The target is a HIRAN domain-containing protein from Hyphomicrobiales. Its site in this run joined one face of a helix to neighbouring strands and loops, and the binder was a nanobody. All effects on binding described here, like the structures behind them, were predicted by a model and never measured in a laboratory.

Target sequence: MGGYAPKGARQAATSRRSVVLEDGCDVRFNVDLVGVRPDQVKGLETGEALLVQISENGKWRSLVCVTNGGGIVGTLAAFQGLARLIACVETGARYIAIVEVASATRCSVEVIRG

Starting nanobody: EVQLLESGGGEVQPGGSLRLSCAASGFTFSDSAMSWYRQAPGKQREWVSTIYDDGSTDYAESVKGRFTISRDNAKNTLYLQMSSLRAEDTAVYYCARLEGEFTAGGVQYSLVWGQGTLVTVKP

Computed backbone of the complex, before any changes:
Amino acid sequence: MGGYAPKGARQAATSRRSVVLEDGCDVRFNVDLVGVRPDQVKGLETGEALLVQISENGKWRSLVCVTNGGGIVGTLAAFQGLARLIACVETGARYIAIVEVASATRCSVEVIRG
Amino acid sequence: EVQLLESGGGEVQPGGSLRLSCAASGFTFSDSAMSWYRQAPGKQREWVSTIYDDGSTDYAESVKGRFTISRDNAKNTLYLQMSSLRAEDTAVYYCARLEGEFTAGGVQYSLVWGQGTLVTVKP
């Protein structure tokens, strides 16, 4: 059974500092991560920045939030706008995820262009 | 094997119109989100528009009001109706499929591209 990202918009974009354009990739999302790894979420503080990266497994990819040490905290999934975020990351836009809530089983973040 | 075959590109004057088509095979078209992207010479590929399986649509701001994405699920075909064309719309236009799958760790996706069709808006 396949899953779908919620609808969104995509644009090719560079970082905001390199090219300041009115594109569809200057977007923000407040979401809970899925598949949160307790060992990686333990010690995260509110306001801490995680990197949004592509994780690959064969033909499949996921958008994950990683610590500065490279540990995956969880996956960006199942929210309206995921398809737009995917399009933007795949065409070069960069994002960070700012921790809002972190506990043993939950990590809420604000995803912003960074 | 997923195949996406774009057609309908060509030369057009500013203010003109073109309709692009993308014939799809190798997957269940009606269940997929489908998109158009474009790449102008010397620039990065950019997203243009997406239509979802439920028929809802989204557009890049630069084309909103001028381009209309649509699909015909009976023909496995994606369309882009382009109107009020401008020189900056000159690009190779690509059809794309976004596939998603649930896993224990969330959602994973695959993005597949067509070969592209050239649209040239002559000054």

Numbering is sequential along each chain and follows no antibody scheme. At the start, the target helix carrying Ala83, Arg84, Ile86, Ala87, Glu90 and Thr91 met the nanobody's framework and two of its variable loops, CDR2 and CDR3. CDR3 also lay along the target strand from Trp60 to Leu63. Each trial was made from the best design so far, called the template, and compared with it.

Trial 1 changed Leu111 to Glu in CDR3, and predicted affinity fell. Leucine had rested against target Glu90, whereas the variant could not be placed reliably. A second carboxylate beside that glutamate probably brought repulsion, so leucine stayed.

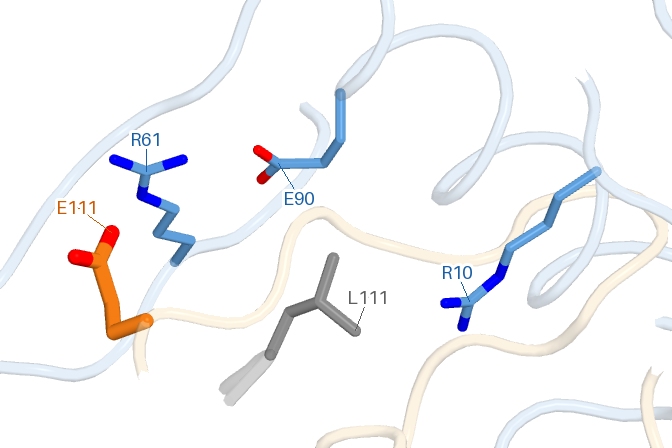
Leu111 to Glu, overlaid on the earlier pose, with the old side chain gray, the new one orange, and target Arg10, Arg61 and Glu90 blue. Dashes in these pictures mark polar contacts in a single prediction; only those that persist from model to model count as bonds in the text.

Trial 2 combined Asp31 to Tyr and Ser35 to Tyr in CDR1 with Thr50 to Trp in CDR2, and scored far below the template. None of the original residues had touched the target consistently, and the variant had no dependable pose. Three added aromatic side chains may have crowded the binding face, though none could be blamed individually.

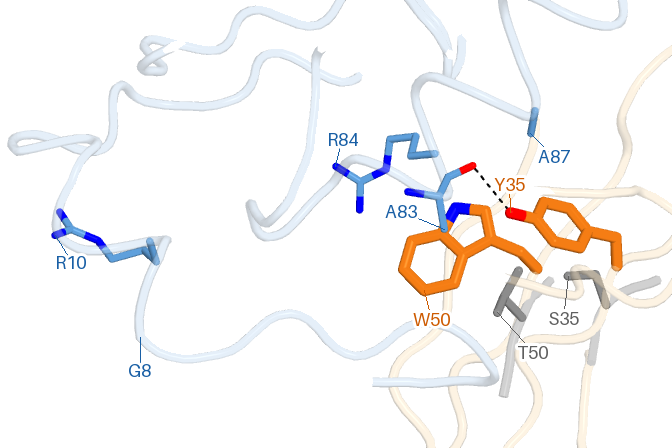
Ser35 to Tyr and Thr50 to Trp, shown with target Arg10, Ala83, Arg84 and Ala87.

In trial 3, Ser110 to Ala in CDR3 raised predicted affinity. Both residues lay against target Trp60, and the pose shifted. Alanine lacks serine's hydroxyl but is similarly small, and the unchanged contact did not explain the gain. This variant became the template.

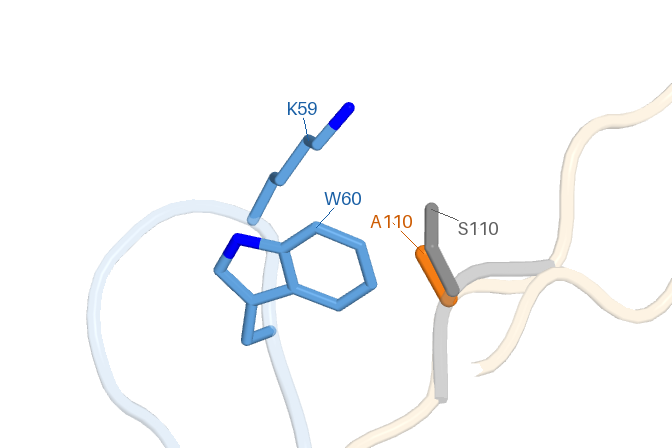
Ser110 to Ala, shown with target Lys59 and Trp60.

Trial 4 made three substitutions, Asp58 to Leu in CDR2 with Val107 to Pro and Gln108 to Arg in CDR3, and the model found binding far less likely. Asp58 had formed a salt bridge with target Arg84. Val107 had made a backbone hydrogen bond to target Ser62 and touched Ala77, while Gln108 had leaned on target Trp60. No trustworthy pose emerged, and the three effects could not be separated.

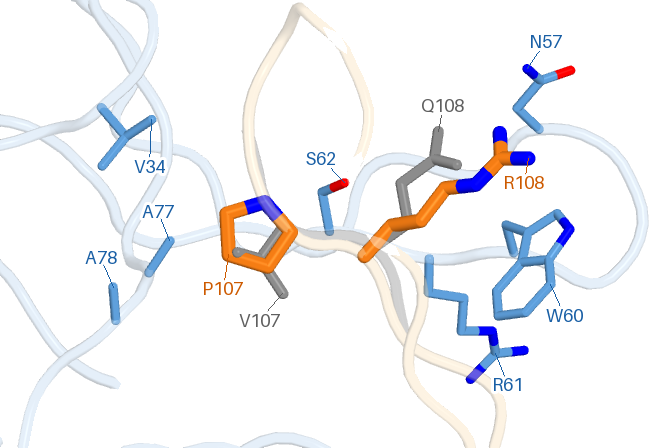
Val107 to Pro and Gln108 to Arg, overlaid on the earlier pose, with target Trp60, Ser62, Ala77 and Ala78.

Trial 5 changed Tyr52 to Phe in CDR2, and predicted affinity fell sharply. Tyrosine had sat against Ala83 on the target helix, but the variant found no convincing placement. Only a hydroxyl was removed, and no hydrogen bond from it to the target had been seen, so the contacts left this large loss unexplained.

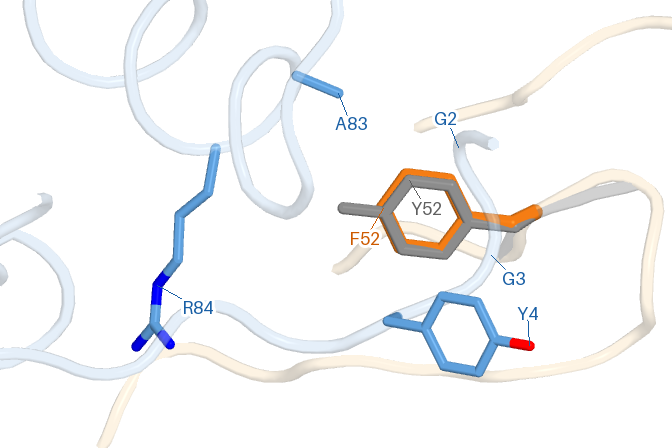
Tyr52 to Phe, overlaid on the earlier pose, with target Tyr4, Ala83 and Arg84.

Trial 6 brought together Gly100 to Ile, Glu101 to Arg and Ala110 to Ser in CDR3, and scored above the template. Glycine had only grazed target Trp60, whereas isoleucine reached Tyr4 in a target loop. Positions 101 and 110 stayed against Trp60, and framework Arg45 gained contact with target Thr91. A branched hydrocarbon against an aromatic ring was a plausible benefit, but the credit belonged to the set. All three were carried forward, which restored the original serine at 110.

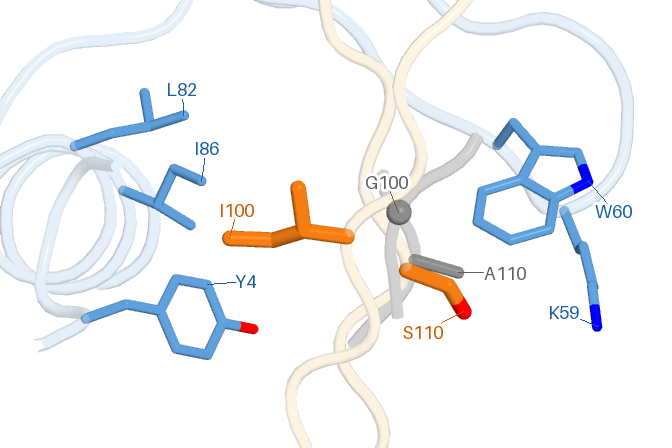
Gly100 to Ile and Ala110 to Ser, shown with target Tyr4, Trp60, Leu82 and Ile86.

Trial 7 tested Asp58 to Leu alone, and predicted affinity dropped steeply. The salt bridge to target Arg84 disappeared, leucine made no lasting contact, and the pose moved. Leucine resembles aspartate in shape but is nonpolar, which pointed to the lost charge pairing as the cause.

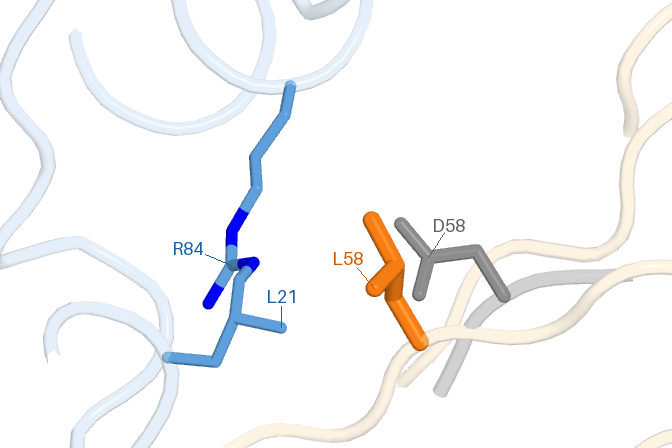
Asp58 to Leu, shown with target Leu21 and Arg84.

With Gln108 to Arg, trial 8 scored about level with the template. Arginine kept the contact with target Trp60 and added target Ser62, while binder Arg45 lost target Thr91. Both side chains can lay methylene groups against a ring, which may explain the tolerance. Glutamine was retained.

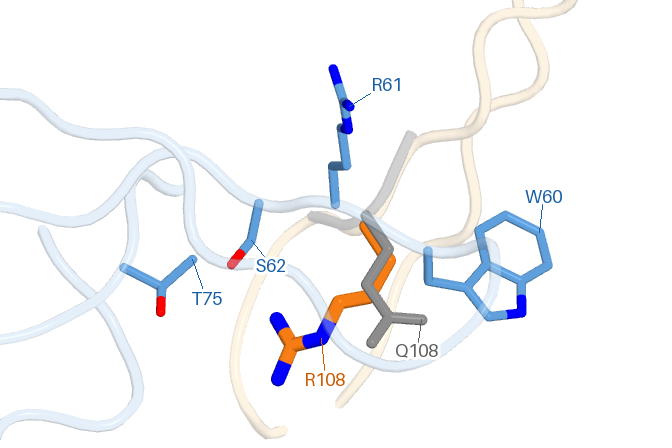
Gln108 to Arg, shown with target Trp60, Arg61, Ser62 and Thr75.

Trial 9 changed Asp58 to Tyr, leaving the design less likely to bind, by the model. The pose shifted, and the bridge to target Arg84 gave way to no stable contact. An aromatic ring can stack with arginine, but this one apparently offered no such replacement for the carboxylate.

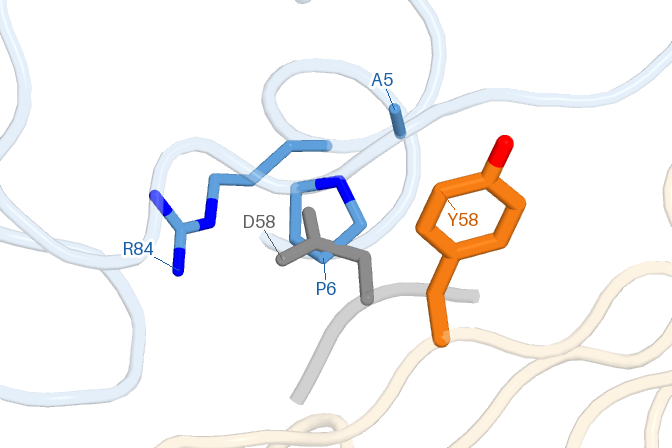
Asp58 to Tyr, shown with target Ala5, Pro6 and Arg84.

Trial 10 combined Asp58 to Trp, Arg101 to Trp and Gln108 to Trp, and scored far below the template. In an altered pose, positions 101 and 108 kept target Trp60, the first adding target Pro6 and Ala9, the second Asn57, Arg61 and Ser62. However, the salt bridge vanished, binder Trp47 left target Arg84 and Ala87, and binder Tyr52 left target Tyr4. The extra packing seemingly could not make up for these losses.

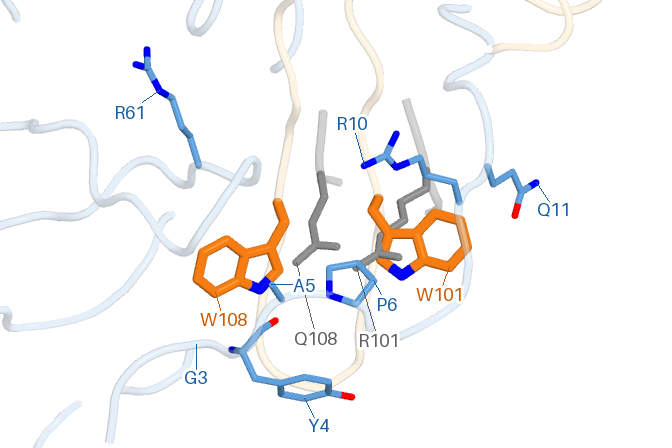
Gln108 to Trp and Arg101 to Trp, with the earlier binder overlaid on the new pose, and target Tyr4, Pro6, Arg10 and Arg61.

In trial 11, Val107 to Pro was made alone, and predicted affinity rose. Proline kept valine's contacts with target Ala77, Ala78 and Leu82 but gave up the backbone hydrogen bond to target Ser62. Proline has no amide hydrogen and restricts backbone rotation, so it may have held CDR3 in a shape worth more than that bond. This became the template, and it suggested that proline had not driven the loss in trial 4.

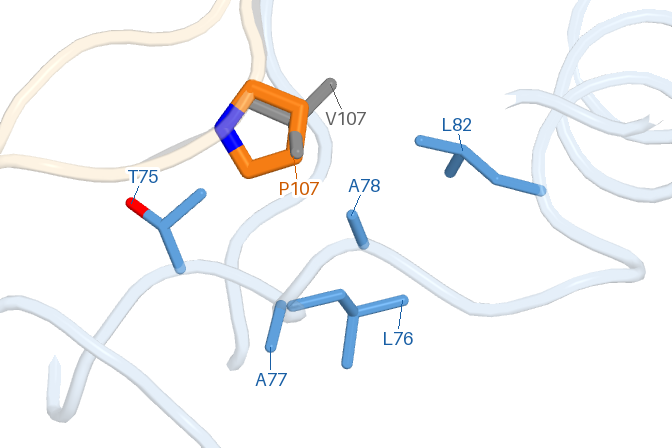
Val107 to Pro, shown with target Thr75, Leu76, Ala77, Ala78 and Leu82.

Trial 12 returned Arg101 to Glu and scored below the template. Either residue touched target Trp60, but the pose changed: framework Arg45 lost target Thr91, and framework Ser62 lost its packing and hydrogen bond with target Glu22. Binder Ile100 gained target Ile86. A cation generally suits the face of an indole ring better than an anion does, a possible reason for the preference. Arginine stayed.

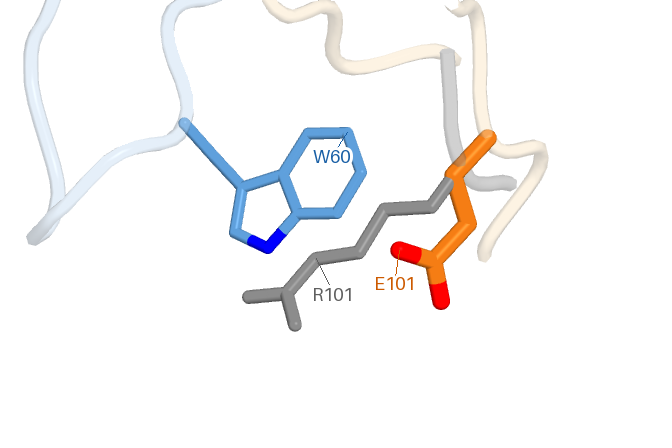
Arg101 to Glu, shown with target Trp60.

Trial 13 joined Tyr52 to Phe with Glu99 to Asp and Ser110 to Ala, and predicted affinity fell a long way. Tyrosine had touched target Tyr4 and Ala83, while phenylalanine held neither in the shifted pose. CDR3 positions 99 and 110 remained on target Trp60, but binder Ser62 lost target Glu22. Trial 5 made position 52 the likeliest cause, without clearing the other two.

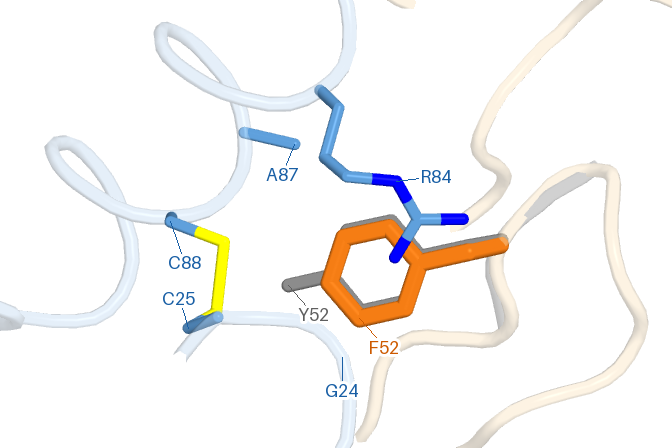
Tyr52 to Phe, with the earlier binder overlaid on the new pose, and target Cys25, Arg84, Ala87 and Cys88.

Trial 14 combined Tyr52 to Phe, Arg101 to Glu and Leu111 to Tyr, and by the model the variant was much less likely to bind. Phe52 lost target Tyr4 and only brushed Ala83. Glu101 stayed on target Trp60, and Tyr111 touched target Ile86 as well as Glu90. Framework Tyr37, Arg45 and Trp47 each lost a contact with the helix. Since the first two substitutions had each been unfavorable alone, the effect of Tyr111 remained unknown.

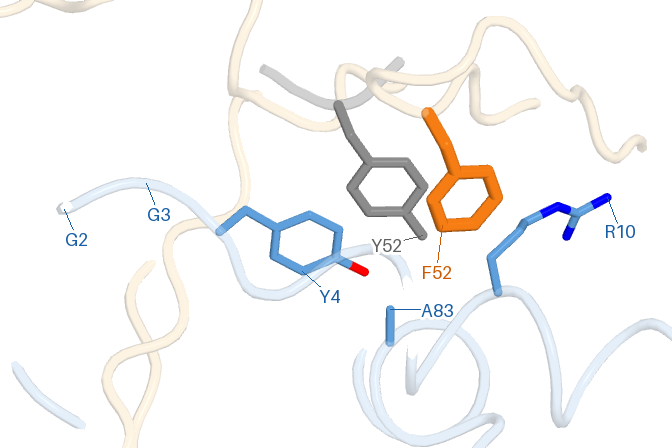
Tyr52 to Phe, shown with target Tyr4, Arg10 and Ala83.

Trial 15 repeated Gln108 to Arg, now beside Pro107, and predicted affinity was essentially unchanged. Arginine again added target Ser62 to the existing Trp60 contact. Touching more of the target brought no evident benefit, and the template kept glutamine.

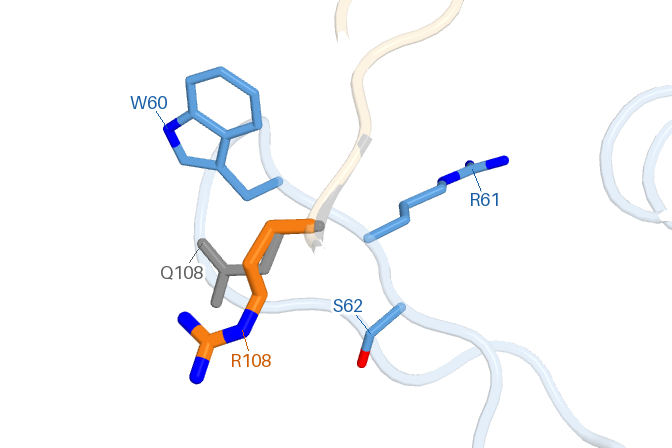
Gln108 to Arg, shown with target Trp60, Arg61 and Ser62.

In trial 16, Pro107 to Phe scored below the template. Phenylalanine kept target Ala77, Ala78 and Leu82 and reached Leu76 and Ile86. Meanwhile, binder Tyr109 lost target Ser62, and the binder's own Ser62 lost target Glu22. The larger ring may have displaced other parts of the interface while giving up proline's restraint on the loop.

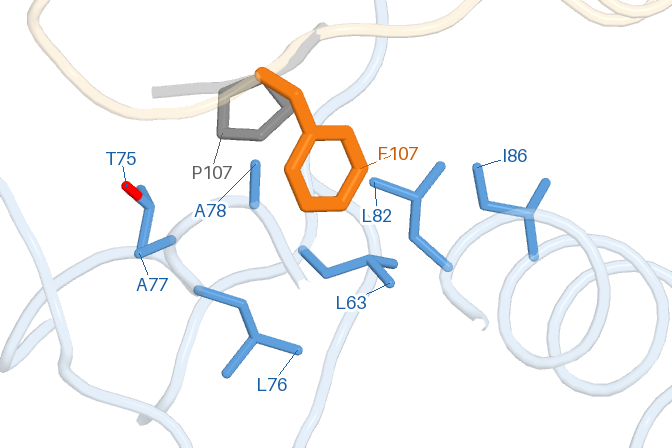
Pro107 to Phe, shown with target Leu76, Ala77, Ala78, Leu82 and Ile86.

Trial 17 applied Asp58 to Leu to the proline-containing template, and predicted affinity fell heavily. Leucine again found no steady partner in place of the bridge to target Arg84. Binder Ile100 gained target Ile86, but binder Tyr52 and Ser62 lost target Ala83 and Glu22, respectively. The bridge therefore appeared to help seat other residues too.

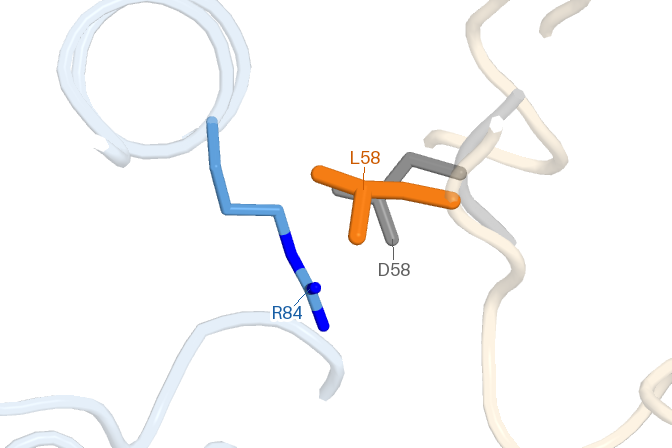
Asp58 to Leu, shown with target Arg84.

The best design overall came from trial 11. It differed from the start by Gly100 to Ile, Glu101 to Arg and Val107 to Pro, scored far above it, and had a confidently predicted interface.

Final nanobody: EVQLLESGGGEVQPGGSLRLSCAASGFTFSDSAMSWYRQAPGKQREWVSTIYDDGSTDYAESVKGRFTISRDNAKNTLYLQMSSLRAEDTAVYYCARLEIRFTAGGPQYSLVWGQGTLVTVKP

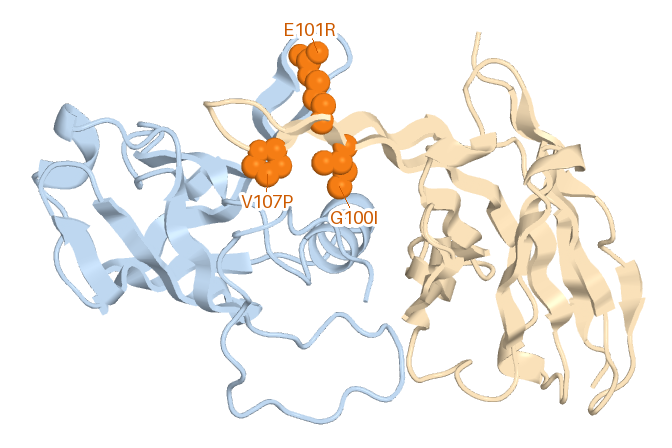
The final complex, with the target pale blue, the binder pale orange and the side chains that differ from the start as orange spheres.

Along the target helix, the predictions favored aspartate at binder position 58, paired with target Arg84, and tyrosine at 52, against target Ala83 and the nearby loop residue Tyr4. Binder Tyr37, Arg45, Trp47 and Leu98 covered more of the helix, while Tyr109 hydrogen bonded to both target Glu90 and the backbone of target Arg61. These five were never varied, so their importance was inferred from contacts alone.

In CDR3, the predictions favored proline at 107 against target Ala77, Ala78 and Leu82, and arginine over glutamate at 101 beside target Trp60. Hydrophobic Ile100 on target Tyr4 belonged to a favorable set but was never tested alone. Position 108 accepted glutamine or arginine, and 110 carried small residues, with alanine ahead in the only direct comparison.

The predictions argued against replacing Asp58 with a hydrophobic or aromatic residue, removing the Tyr52 hydroxyl, exchanging Leu111 for an acid beside target Glu90, or loading positions 31, 35 and 50 with aromatics together. They favored keeping the charge pair and a compact residue at 107 over adding bulk to reach more of the target.